Shaping a nanobody against an alphaproteobacterial toxin

The surface we'll be looking at belongs to a toxin from Alphaproteobacteria. It takes in a loop near the start of the chain, a short strand and the helical stretches that follow, with leucines and aromatic rings lying among charged side chains.

Here is the target: MPAPEKQRYRLTPKALGDLEEIWRYSAETWSSDQADIYIDELSHLFETIAVSPDMARERTEFTPPVRIHPHRSHLIVYTMERDEVIILRLLGGAQNWQAILSALD

And here is the starting nanobody: QVQLQESGGGLVQAGGSLRLSCAASERLSLRMVVGWFRQGPGKEREFAAAIIWFLKLTYYADSVKGRFTISRDNDKNTVYLQMNSLKPDDTAVYYCAAQEADDTSEVFDTKRKIYWGQGTQVTVSS

The predicted pose of the binder on its target:
């Protein structure tokens, strides 16, 4: 069996920070076990996005353009570079996410 | 300041197995990369394996893929390296290493601080 290919997605420092906040909120609200389960769920979603990155349309109203995939109470904000999906942010649906994404410039 | 303590090294016959442990002095953040480097006789220290704590993203050097498995135990704040099908060329001092990830594209950026353990000797006899 040939060696596994490189992962086709990565998380930016801001996305990693967002993920830590999601874990902390989930752990405080429910439990550490539930927080771990949700992080695993998000991990599998990132793999799904990497296989089919066009599942969300490109939003050209933002600069640079991004793709946004909703999952539960969060928005997975990502873009593509070559053959790599880049997870830019993981934002709450109740946050002012349009303002946050417009500040990317 | 993170302090790392390795254990589990020793002498083993070729084809055998060993499990190394690396216990961290404090609970690791989600961003923490923990892994293993090794330094064989007369060689430079080289990357072997790494895991990003909660994402379960693992990385392996080509020389150990399929033989070594990295894993972690949340309750014990510990990372393990299961080494199977050991060869004499695997003889080395194995160092646990930790670094806060900047992103997930590469693990262990040598331009930033890496926290090192003291090392544990693994000797594989033929």
């Amino acid at each position: 069996m040939p060696a596994p290919e490189k992962q086709r997605y990565r998380l930016t420092p801001k996305a990693l920070g967002d993920l830590e906040e999601i874990w902390r909120y989930s752990a405080e609200t429910w439990s550490s076990d539930q927080a771990d389960i949700y992080i695993d769920e998000l991990s599998h979603l990132f793999e799904t996005i990497a296989v089919s990155p066009d599942m969300a349309r490109e939003r050209t109203e933002f600069t640079p353009p991004v793709r946004i995939h909703p999952h539960r109470s969060h928005l997975i904000v990502y873009t593509m570079e070559r053959d790599e999906v880049i997870i830019l942010r993981l934002l709450g649906g109740a946050q002012n996410w349009q303002a946050i994404l417009s500040a990317l410039d | 300041q993170v302090q790392l303590q390795e254990s589990g090294g020793g002498l083993v016959q070729a084809g055998g197995s060993l499990r190394l442990s690396c216990a961290a002095s404090e609970r690791l953040s989600l961003r923490m990369v923990v892994g293993w480097f090794r330094q064989g006789p007369g060689k430079e220290r080289e990357f072997a394996a790494a895991i990003i704590w909660f994402l379960k993203l693992t990385y392996y050097a080509d020389s150990v893929k399929g033989r070594f498995t990295i894993s972690r135990d949340n309750d014990k704040n510990t990372v393990y390296l299961q080494m199977n099908s050991l060869k004499p060329d695997d003889t080395a001092v194995y160092y646990c290493a930790a670094q806060e990830a900047d992103d997930t594209s590469e693990v262990f950026d040598t331009k930033r601080k890496i926290y090192w353990g003291q090392g544990t000797q693994v000797t594989v006899s033929s």

Residues are numbered sequentially along each chain, not by an antibody scheme. Every structure and every effect on binding was computed, and none was tested at the bench.

At the outset, all three of the binder's variable loops, its CDRs, met the target. In CDR1, Leu30 lay against target Leu19 and Glu20, and Arg31 formed a salt bridge with that glutamate. In CDR2, Leu55 touched target Leu19, and Lys56 paired with target Asp40. In CDR3, Thr104 hydrogen-bonded to the backbone of target Leu11. A script chose the mutations, always applying them to the best design so far, which I'll call the incumbent.

We began with Arg31Lys, Phe54Trp, Leu55Trp and Leu57Gly, and for this variant the predicted affinity declined. The binder could not be placed reliably, so there were no new contacts to read. Tryptophan may have been too bulky where binder Leu55 had met target Leu19, or lysine a poorer partner for target Glu20. The starting design remained the incumbent.

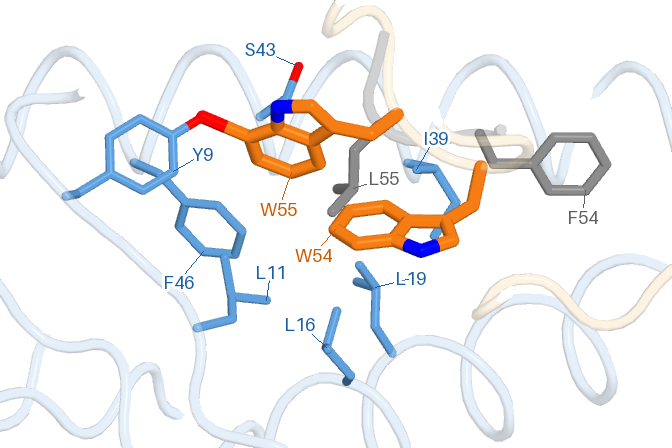
Phe54Trp and Leu55Trp, with old side chains in gray, new ones in orange, and target residues including Leu19 and Ile39 in blue. Each close-up shows one of several predicted models, with close polar atoms joined by dashes; the text follows the consensus of the predictions, so the two can differ.

Carrying Leu30Ile alone, the modeled complex appeared more stable than the incumbent's. Isoleucine kept the leucine's contacts with target Leu19 and Glu20 and added Trp23, while binder Phe54 settled against target Asp36. The two side chains are the same size but branch differently, so I read this as a better fit of shape. This design became the incumbent.

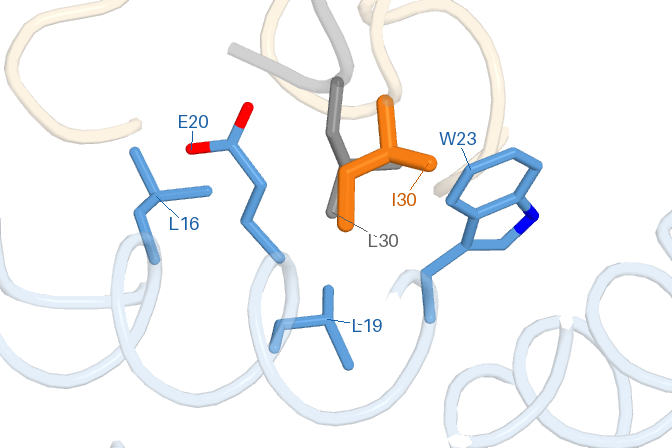
Leu30Ile with target Leu16, Leu19, Glu20 and Trp23.

Next came Thr104Glu and Ser105Asp, which by the model's reckoning made a far weaker binder. Binder Thr104 had rested on target Arg10 and hydrogen-bonded to the backbone of Leu11, while binder Ser105 only grazed that arginine. Acids beside an arginine might sound attractive, but no dependable pose emerged. Perhaps glutamate could not fit so close to the target's strand.

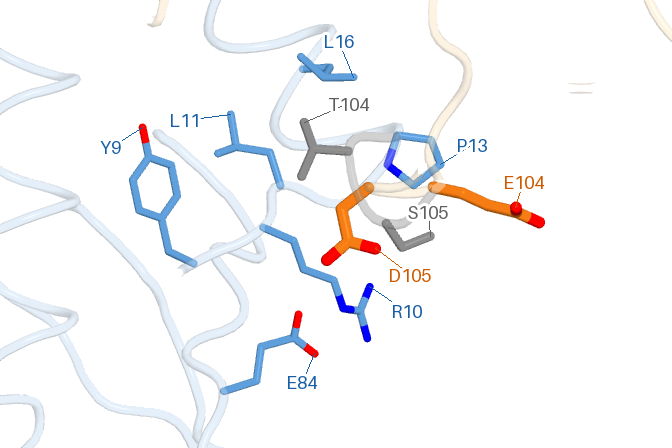
Thr104Glu and Ser105Asp, laid onto the earlier pose, with target Arg10, Leu11 and Leu16.

Here's what Arg27Leu, Ile30Val and Ala101Asp did together: they lowered predicted affinity sharply. Binder Arg27, in CDR1, had formed a salt bridge with target Asp36, which leucine cannot do. Ala101Asp also put a charge near the target's greasy Leu16. Either could have hurt, but the variant's position was too uncertain to say.

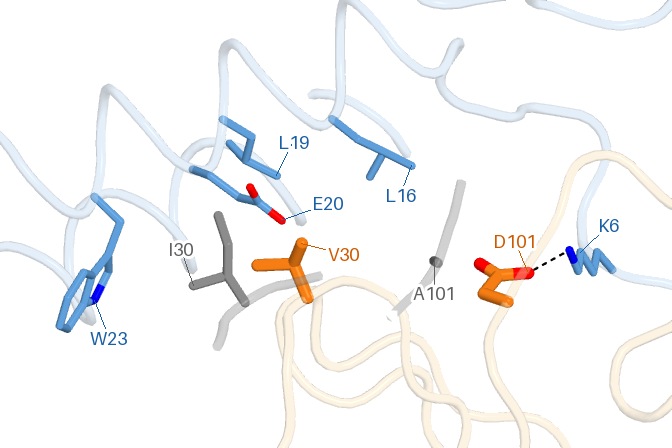
Ile30Val and Ala101Asp with target Leu16, Leu19, Glu20 and Trp23.

For the variant combining Ile30Val, Glu100Asp, Ala101Ile and Asp102Ser, computed affinity improved. Valine held the same target partners as isoleucine, Leu19, Glu20 and Trp23, and the three CDR3 positions touched the target lightly or not at all, before and after. Binder Thr58 gained a backbone hydrogen bond with target Gln7, while binder Asp103 left target Thr12 and binder Thr104 lost its backbone-to-backbone bond with target Leu11. Those trades don't clearly explain the gain, but all four mutations went forward.

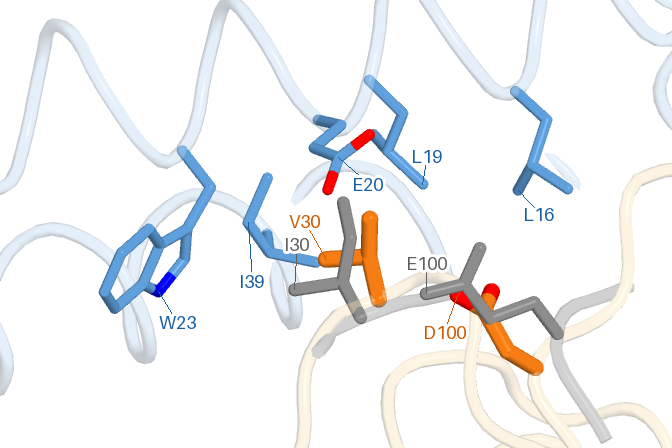
Ile30Val and Glu100Asp with target Leu19, Glu20, Trp23 and Ile39.

With Thr104Glu and Phe108Tyr, the modeled complex appeared far less stable than the incumbent's. No reliable pose was found. Binder Phe108 had only brushed target Pro2, whereas binder Thr104 had bonded to the backbone of target Leu11 and leaned on Leu16, so my suspicion fell on the glutamate.

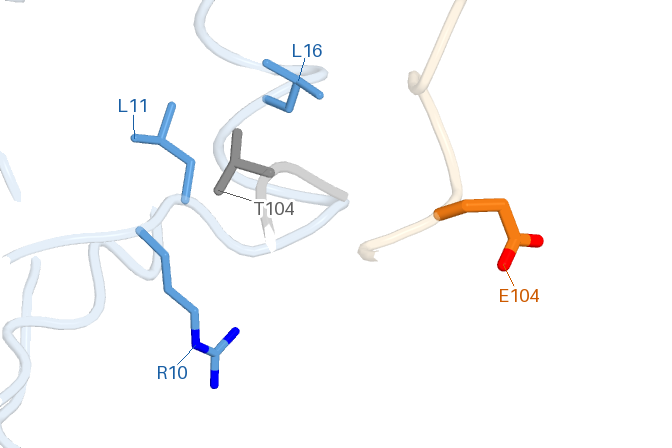
Thr104Glu, laid onto the earlier pose, with target Arg10, Leu11 and Leu16.

The model judged the design with Phe54Arg and Ser105Asp a much weaker binder. In CDR2, Phe54 had covered target Asp36 and Ile39. Arginine might in principle pair with the aspartate, but it is a poor companion for isoleucine. With the binder's placement unresolved, I couldn't separate that from the new acid near target Pro4 and Arg10.

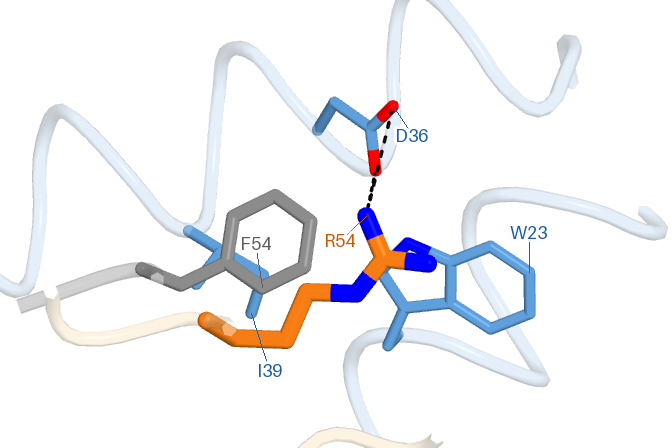
Phe54Arg with target Trp23, Asp36 and Ile39.

What did Ser29Gly, Phe54Met, Lys56Gly and Thr104Glu do? They cut predicted affinity steeply, leaving no trustworthy pose. Binder Lys56 had paired with target Asp40 and lain along Ser43, His44 and Glu47, and glycine has no side chain for that job. Two glycines may also have loosened the loops, though Thr104Glu was again a suspect.

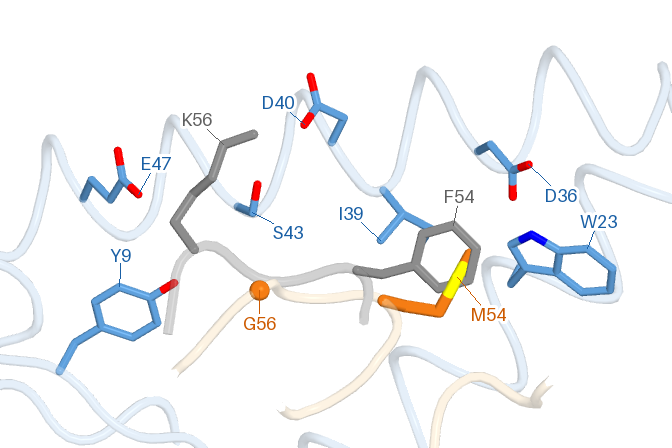
Phe54Met and Lys56Gly with target Asp36, Ile39, Asp40, Ser43 and Glu47.

For Thr104Glu by itself, predicted affinity declined severely. Here we can assign blame, because this one mutation sufficed to leave the binder without a settled position. Threonine offers a hydroxyl and a methyl group, a compact match for the backbone of target Leu11 and the side chain of Leu16. Glutamate is longer and charged, and its side chain cannot donate a hydrogen bond, which probably explains the loss.

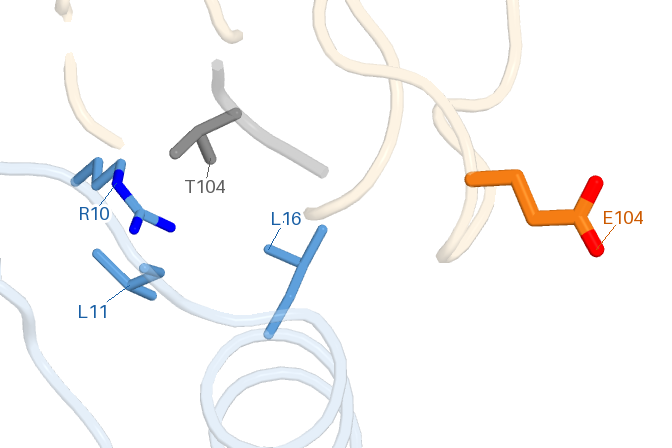
Thr104Glu alone, overlaid on the earlier pose beside target Arg10, Leu11 and Leu16.

Carrying Lys56Leu and Glu106Trp, the complex appeared much less stable in the model. Leucine removed the charge that had paired binder Lys56 with target Asp40, and tryptophan added bulk at a CDR3 position with no consistent target contact. Without a credible pose, the cause stayed open.

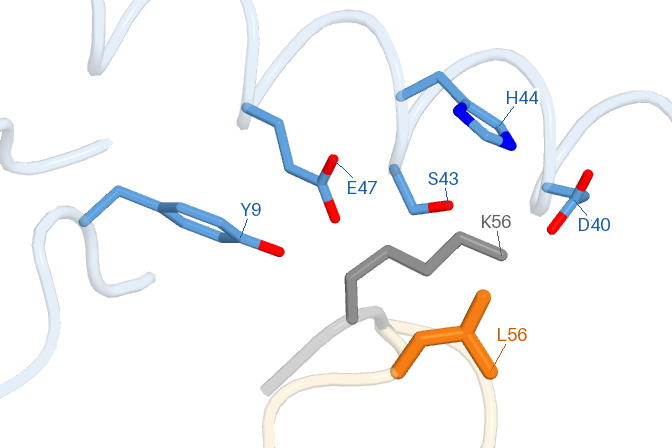
Lys56Leu, laid onto the earlier pose, with target Asp40, Ser43, His44 and Glu47.

By the model's reckoning, Leu28Pro, Phe54Met and Thr104Glu gave a far weaker binder than the incumbent. This time we had a pose to inspect. Binder Glu104 lay against target Arg10, having lost the threonine's bond to target Leu11 and its contact with Leu16, which fitted our earlier inference. Binder Met54 kept target Ile39 and traded Asp36 for Trp23, while position 28 still had no steady partner.

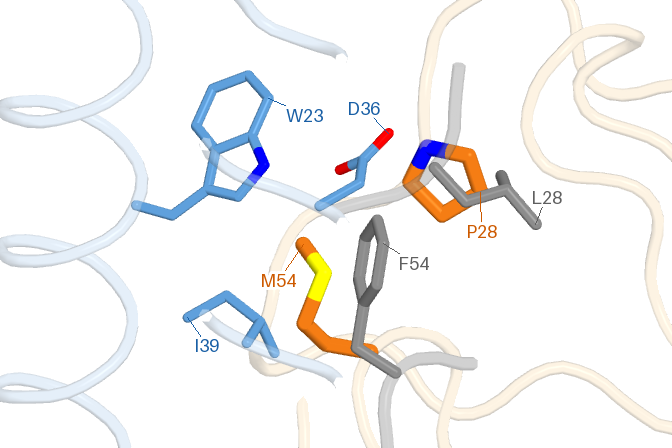
Phe54Met and Leu28Pro with target Trp23, Asp36 and Ile39.

Here's what Val30Ser, Arg31Asn, Asp103Asn and Phe108Leu did: they greatly lowered computed affinity. The new contacts could not be established, but the old ones pointed to CDR1. Serine would offer little hydrophobic surface to target Leu19 and Trp23, and asparagine could not reproduce the arginine's salt bridge with target Glu20.

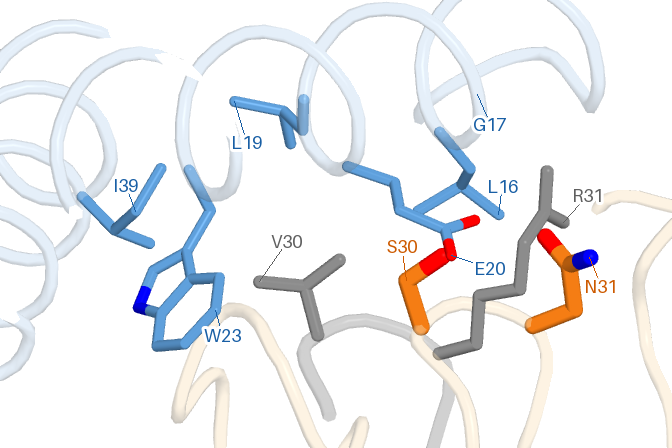
Val30Ser and Arg31Asn with target Leu16, Leu19, Glu20 and Trp23.

For the design with Val30Phe, Arg31Ala, Asp103Glu and Ser105Lys, expected affinity fell a long way, and no firm pose emerged. Phenylalanine may have overfilled the valine's space beside target Leu19 and Trp23, while alanine removed the long side chain that had reached target Leu16 and Glu20. The two CDR3 positions had made only glancing contacts, though that doesn't clear them.

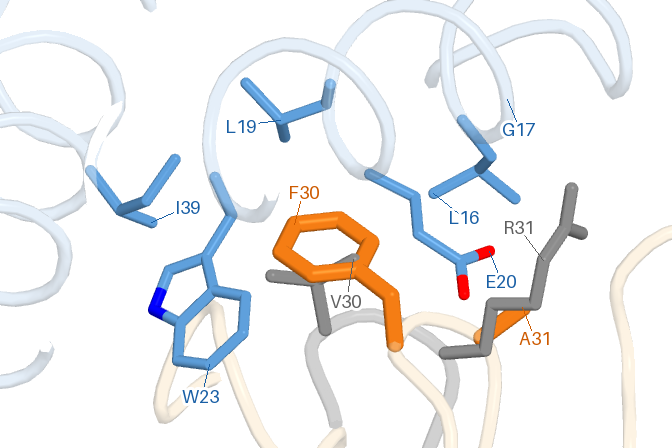
Val30Phe and Arg31Ala with target Leu16, Leu19, Glu20 and Trp23.

With Tyr59Val, Ser105Gly and Phe108Trp aboard, the predicted complex looked far less stable. Binder Tyr59, in CDR2, had rested against target Pro4 and Gln7, and aromatic rings often sit well on proline. Valine plausibly lacked the reach, but with three mutations and an uncertain pose, that remained a guess.

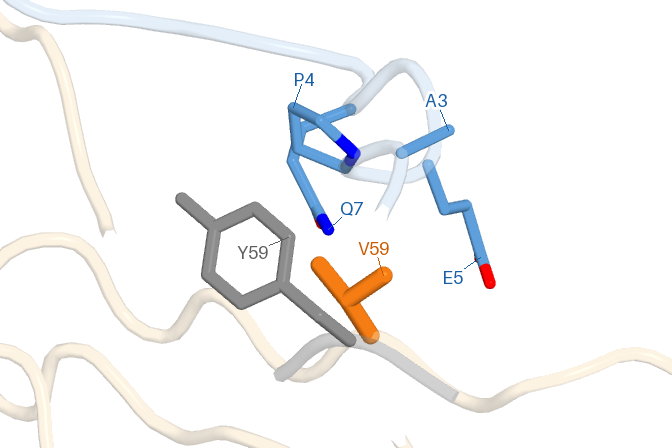
Tyr59Val, laid onto the earlier pose, with target Ala3, Pro4, Glu5 and Gln7.

The model rated the design with Ser102Tyr and Asp103Leu a much weaker binder. Both original residues had merely skimmed the target around Pro13 and Leu16, and the variant could not be positioned with confidence. The contacts explained little here, although the larger side chains may have reshaped CDR3.

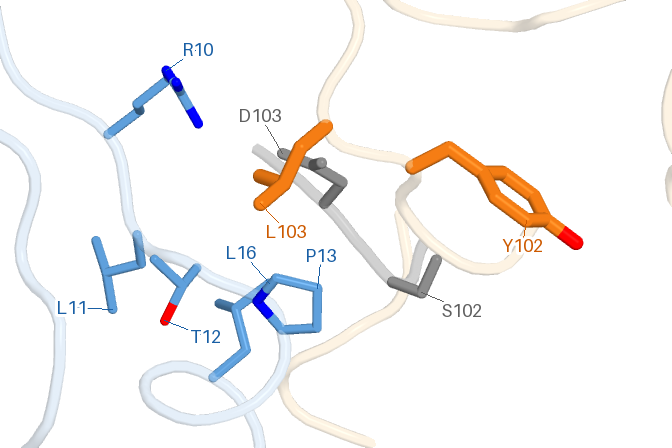
Asp103Leu and Ser102Tyr with target Arg10, Pro13 and Leu16.

And what did Ile52Leu, Phe54Met and Leu57Phe do? They raised predicted affinity. At position 57, leucine had touched target Gln7 and Tyr9, and the larger ring also reached Pro4 and Leu11. Methionine preserved the contacts with target Asp36 and Ile39, and position 52 had no steady partner either way. Elsewhere, binder Ser29 and the backbone at Val30 gained hydrogen bonds with target Glu20, while binder Arg31 and Lys56 lost their salt bridges. Wider coverage of the target's strand is a tempting explanation, but the three mutations came together, and together they entered the incumbent.

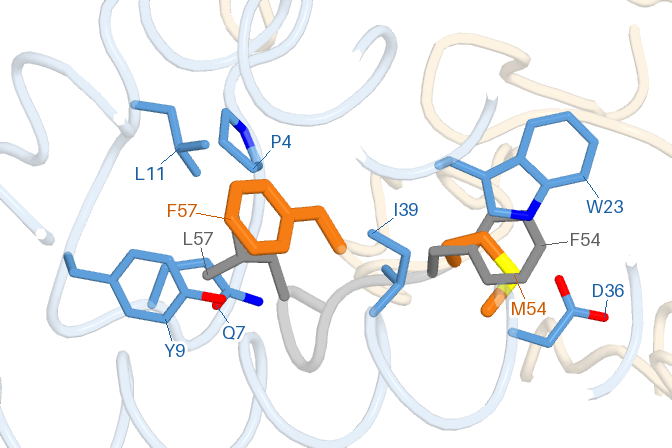
Leu57Phe and Phe54Met with target Pro4, Gln7, Tyr9, Leu11, Asp36 and Ile39.

For the variant with Ser29Leu, Arg31Gln, Phe57Leu and Ser105Gly, modeled affinity dropped heavily. Binder position 29 lost its hydrogen bond to target Glu20, and Gln31 only grazed the target where arginine had pressed on Leu16 and Glu20. Leucine at 57 no longer reached target Leu11. The whole binder shifted, with its Val30 leaving target Leu19, which suggested that the polar CDR1 contacts had helped hold it in register.

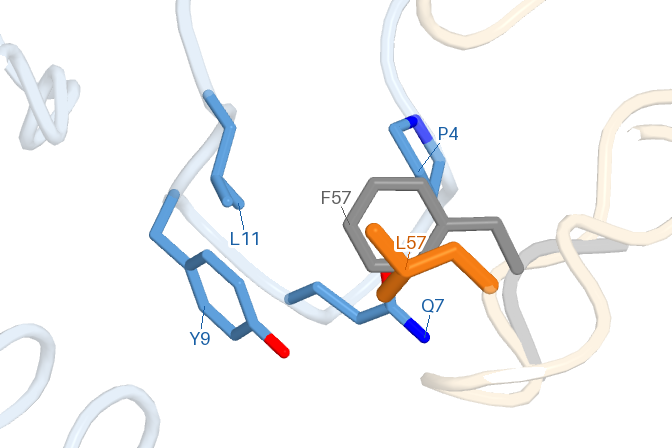
Phe57Leu with target Pro4, Gln7, Tyr9 and Leu11.

Carrying Arg27His, Ser105Val and Glu106Phe, the computed complex appeared far less stable than the incumbent's. Binder Arg27 had formed salt bridges with target Asp33 and Asp36. Histidine, shorter and mostly neutral, stayed against target Trp23 but offered those acids only a hydrogen bond to Asp36. Binder Phe106 found target Met1, and binder Arg31 and Lys56 regained their salt bridges, evidently without making up the difference.

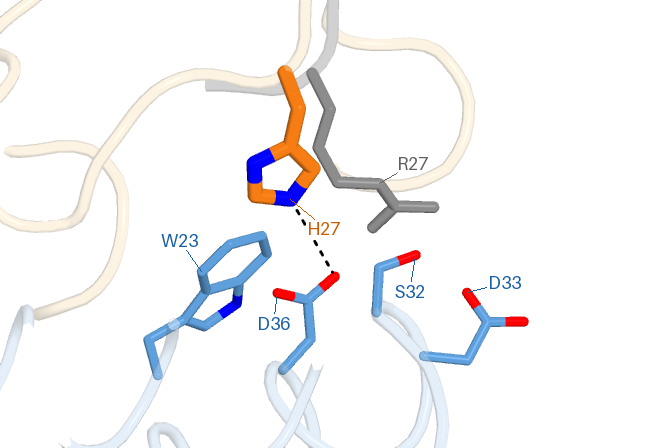
Arg27His with target Trp23, Ser32, Asp33 and Asp36.

By the model's reckoning, Ser102Arg with Phe108Tyr made a stronger binder than the incumbent. Arginine, like serine, only brushed target Pro13 and Leu16, and neither ring at 108 held a steady contact. Binder Thr58 gained a hydrogen bond to target Glu5, while binder Phe57 left target Pro4. The contacts offered no clear reason for the improvement, but both mutations were kept.

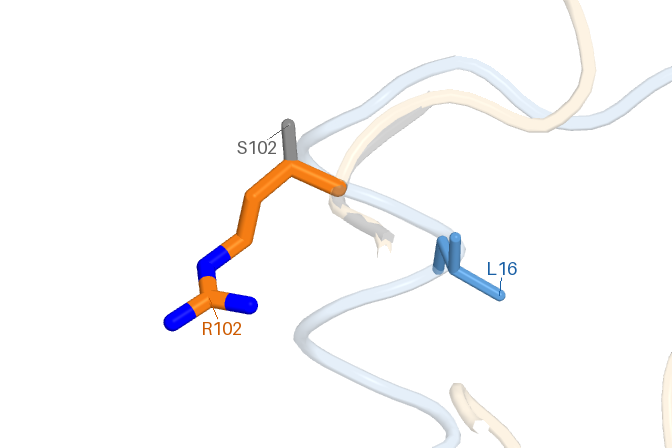
Ser102Arg with target Leu16.

That design was the best overall, predicted to bind far better than the start. Its net changes were Leu30Val, Ile52Leu, Phe54Met, Leu57Phe, Glu100Asp, Ala101Ile, Asp102Arg and Phe108Tyr.

Here is its sequence: QVQLQESGGGLVQAGGSLRLSCAASERLSVRMVVGWFRQGPGKEREFAAAILWMLKFTYYADSVKGRFTISRDNDKNTVYLQMNSLKPDDTAVYYCAAQDIRDTSEVYDTKRKIYWGQGTQVTVSS

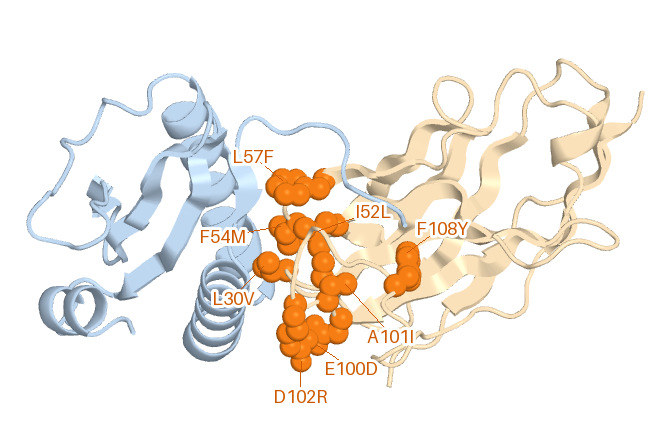
The whole final complex, with the target in pale blue, the binder in pale orange, and side chains that differ from the start as orange spheres.

So what does this target want from a binder? In CDR1, the predictions favored a compact, branched hydrophobic residue at 30, valine or isoleucine, against target Leu19 and Trp23. Around it they favored Arg27 facing target Asp33 and Asp36, and Ser29 and Arg31 engaging target Glu20. In CDR2 they favored hydrophobic coverage: methionine or phenylalanine at 54 on target Ile39, leucine at 55 on target Leu11 and Leu19, and aromatic rings at 57 and 59 on target Tyr9 and Pro4, respectively. In CDR3, the best design set Ile101 against target Leu16 and retained Thr104, although that threonine was not among its main contacts.

The firmest thing to avoid was glutamate at 104, which lowered predicted affinity on its own. The predictions also went against designs that replaced Arg27 or Arg31, put serine or phenylalanine at 30, or put arginine at 54. Those mutations always came with others, so take them as cautions that still need testing one at a time.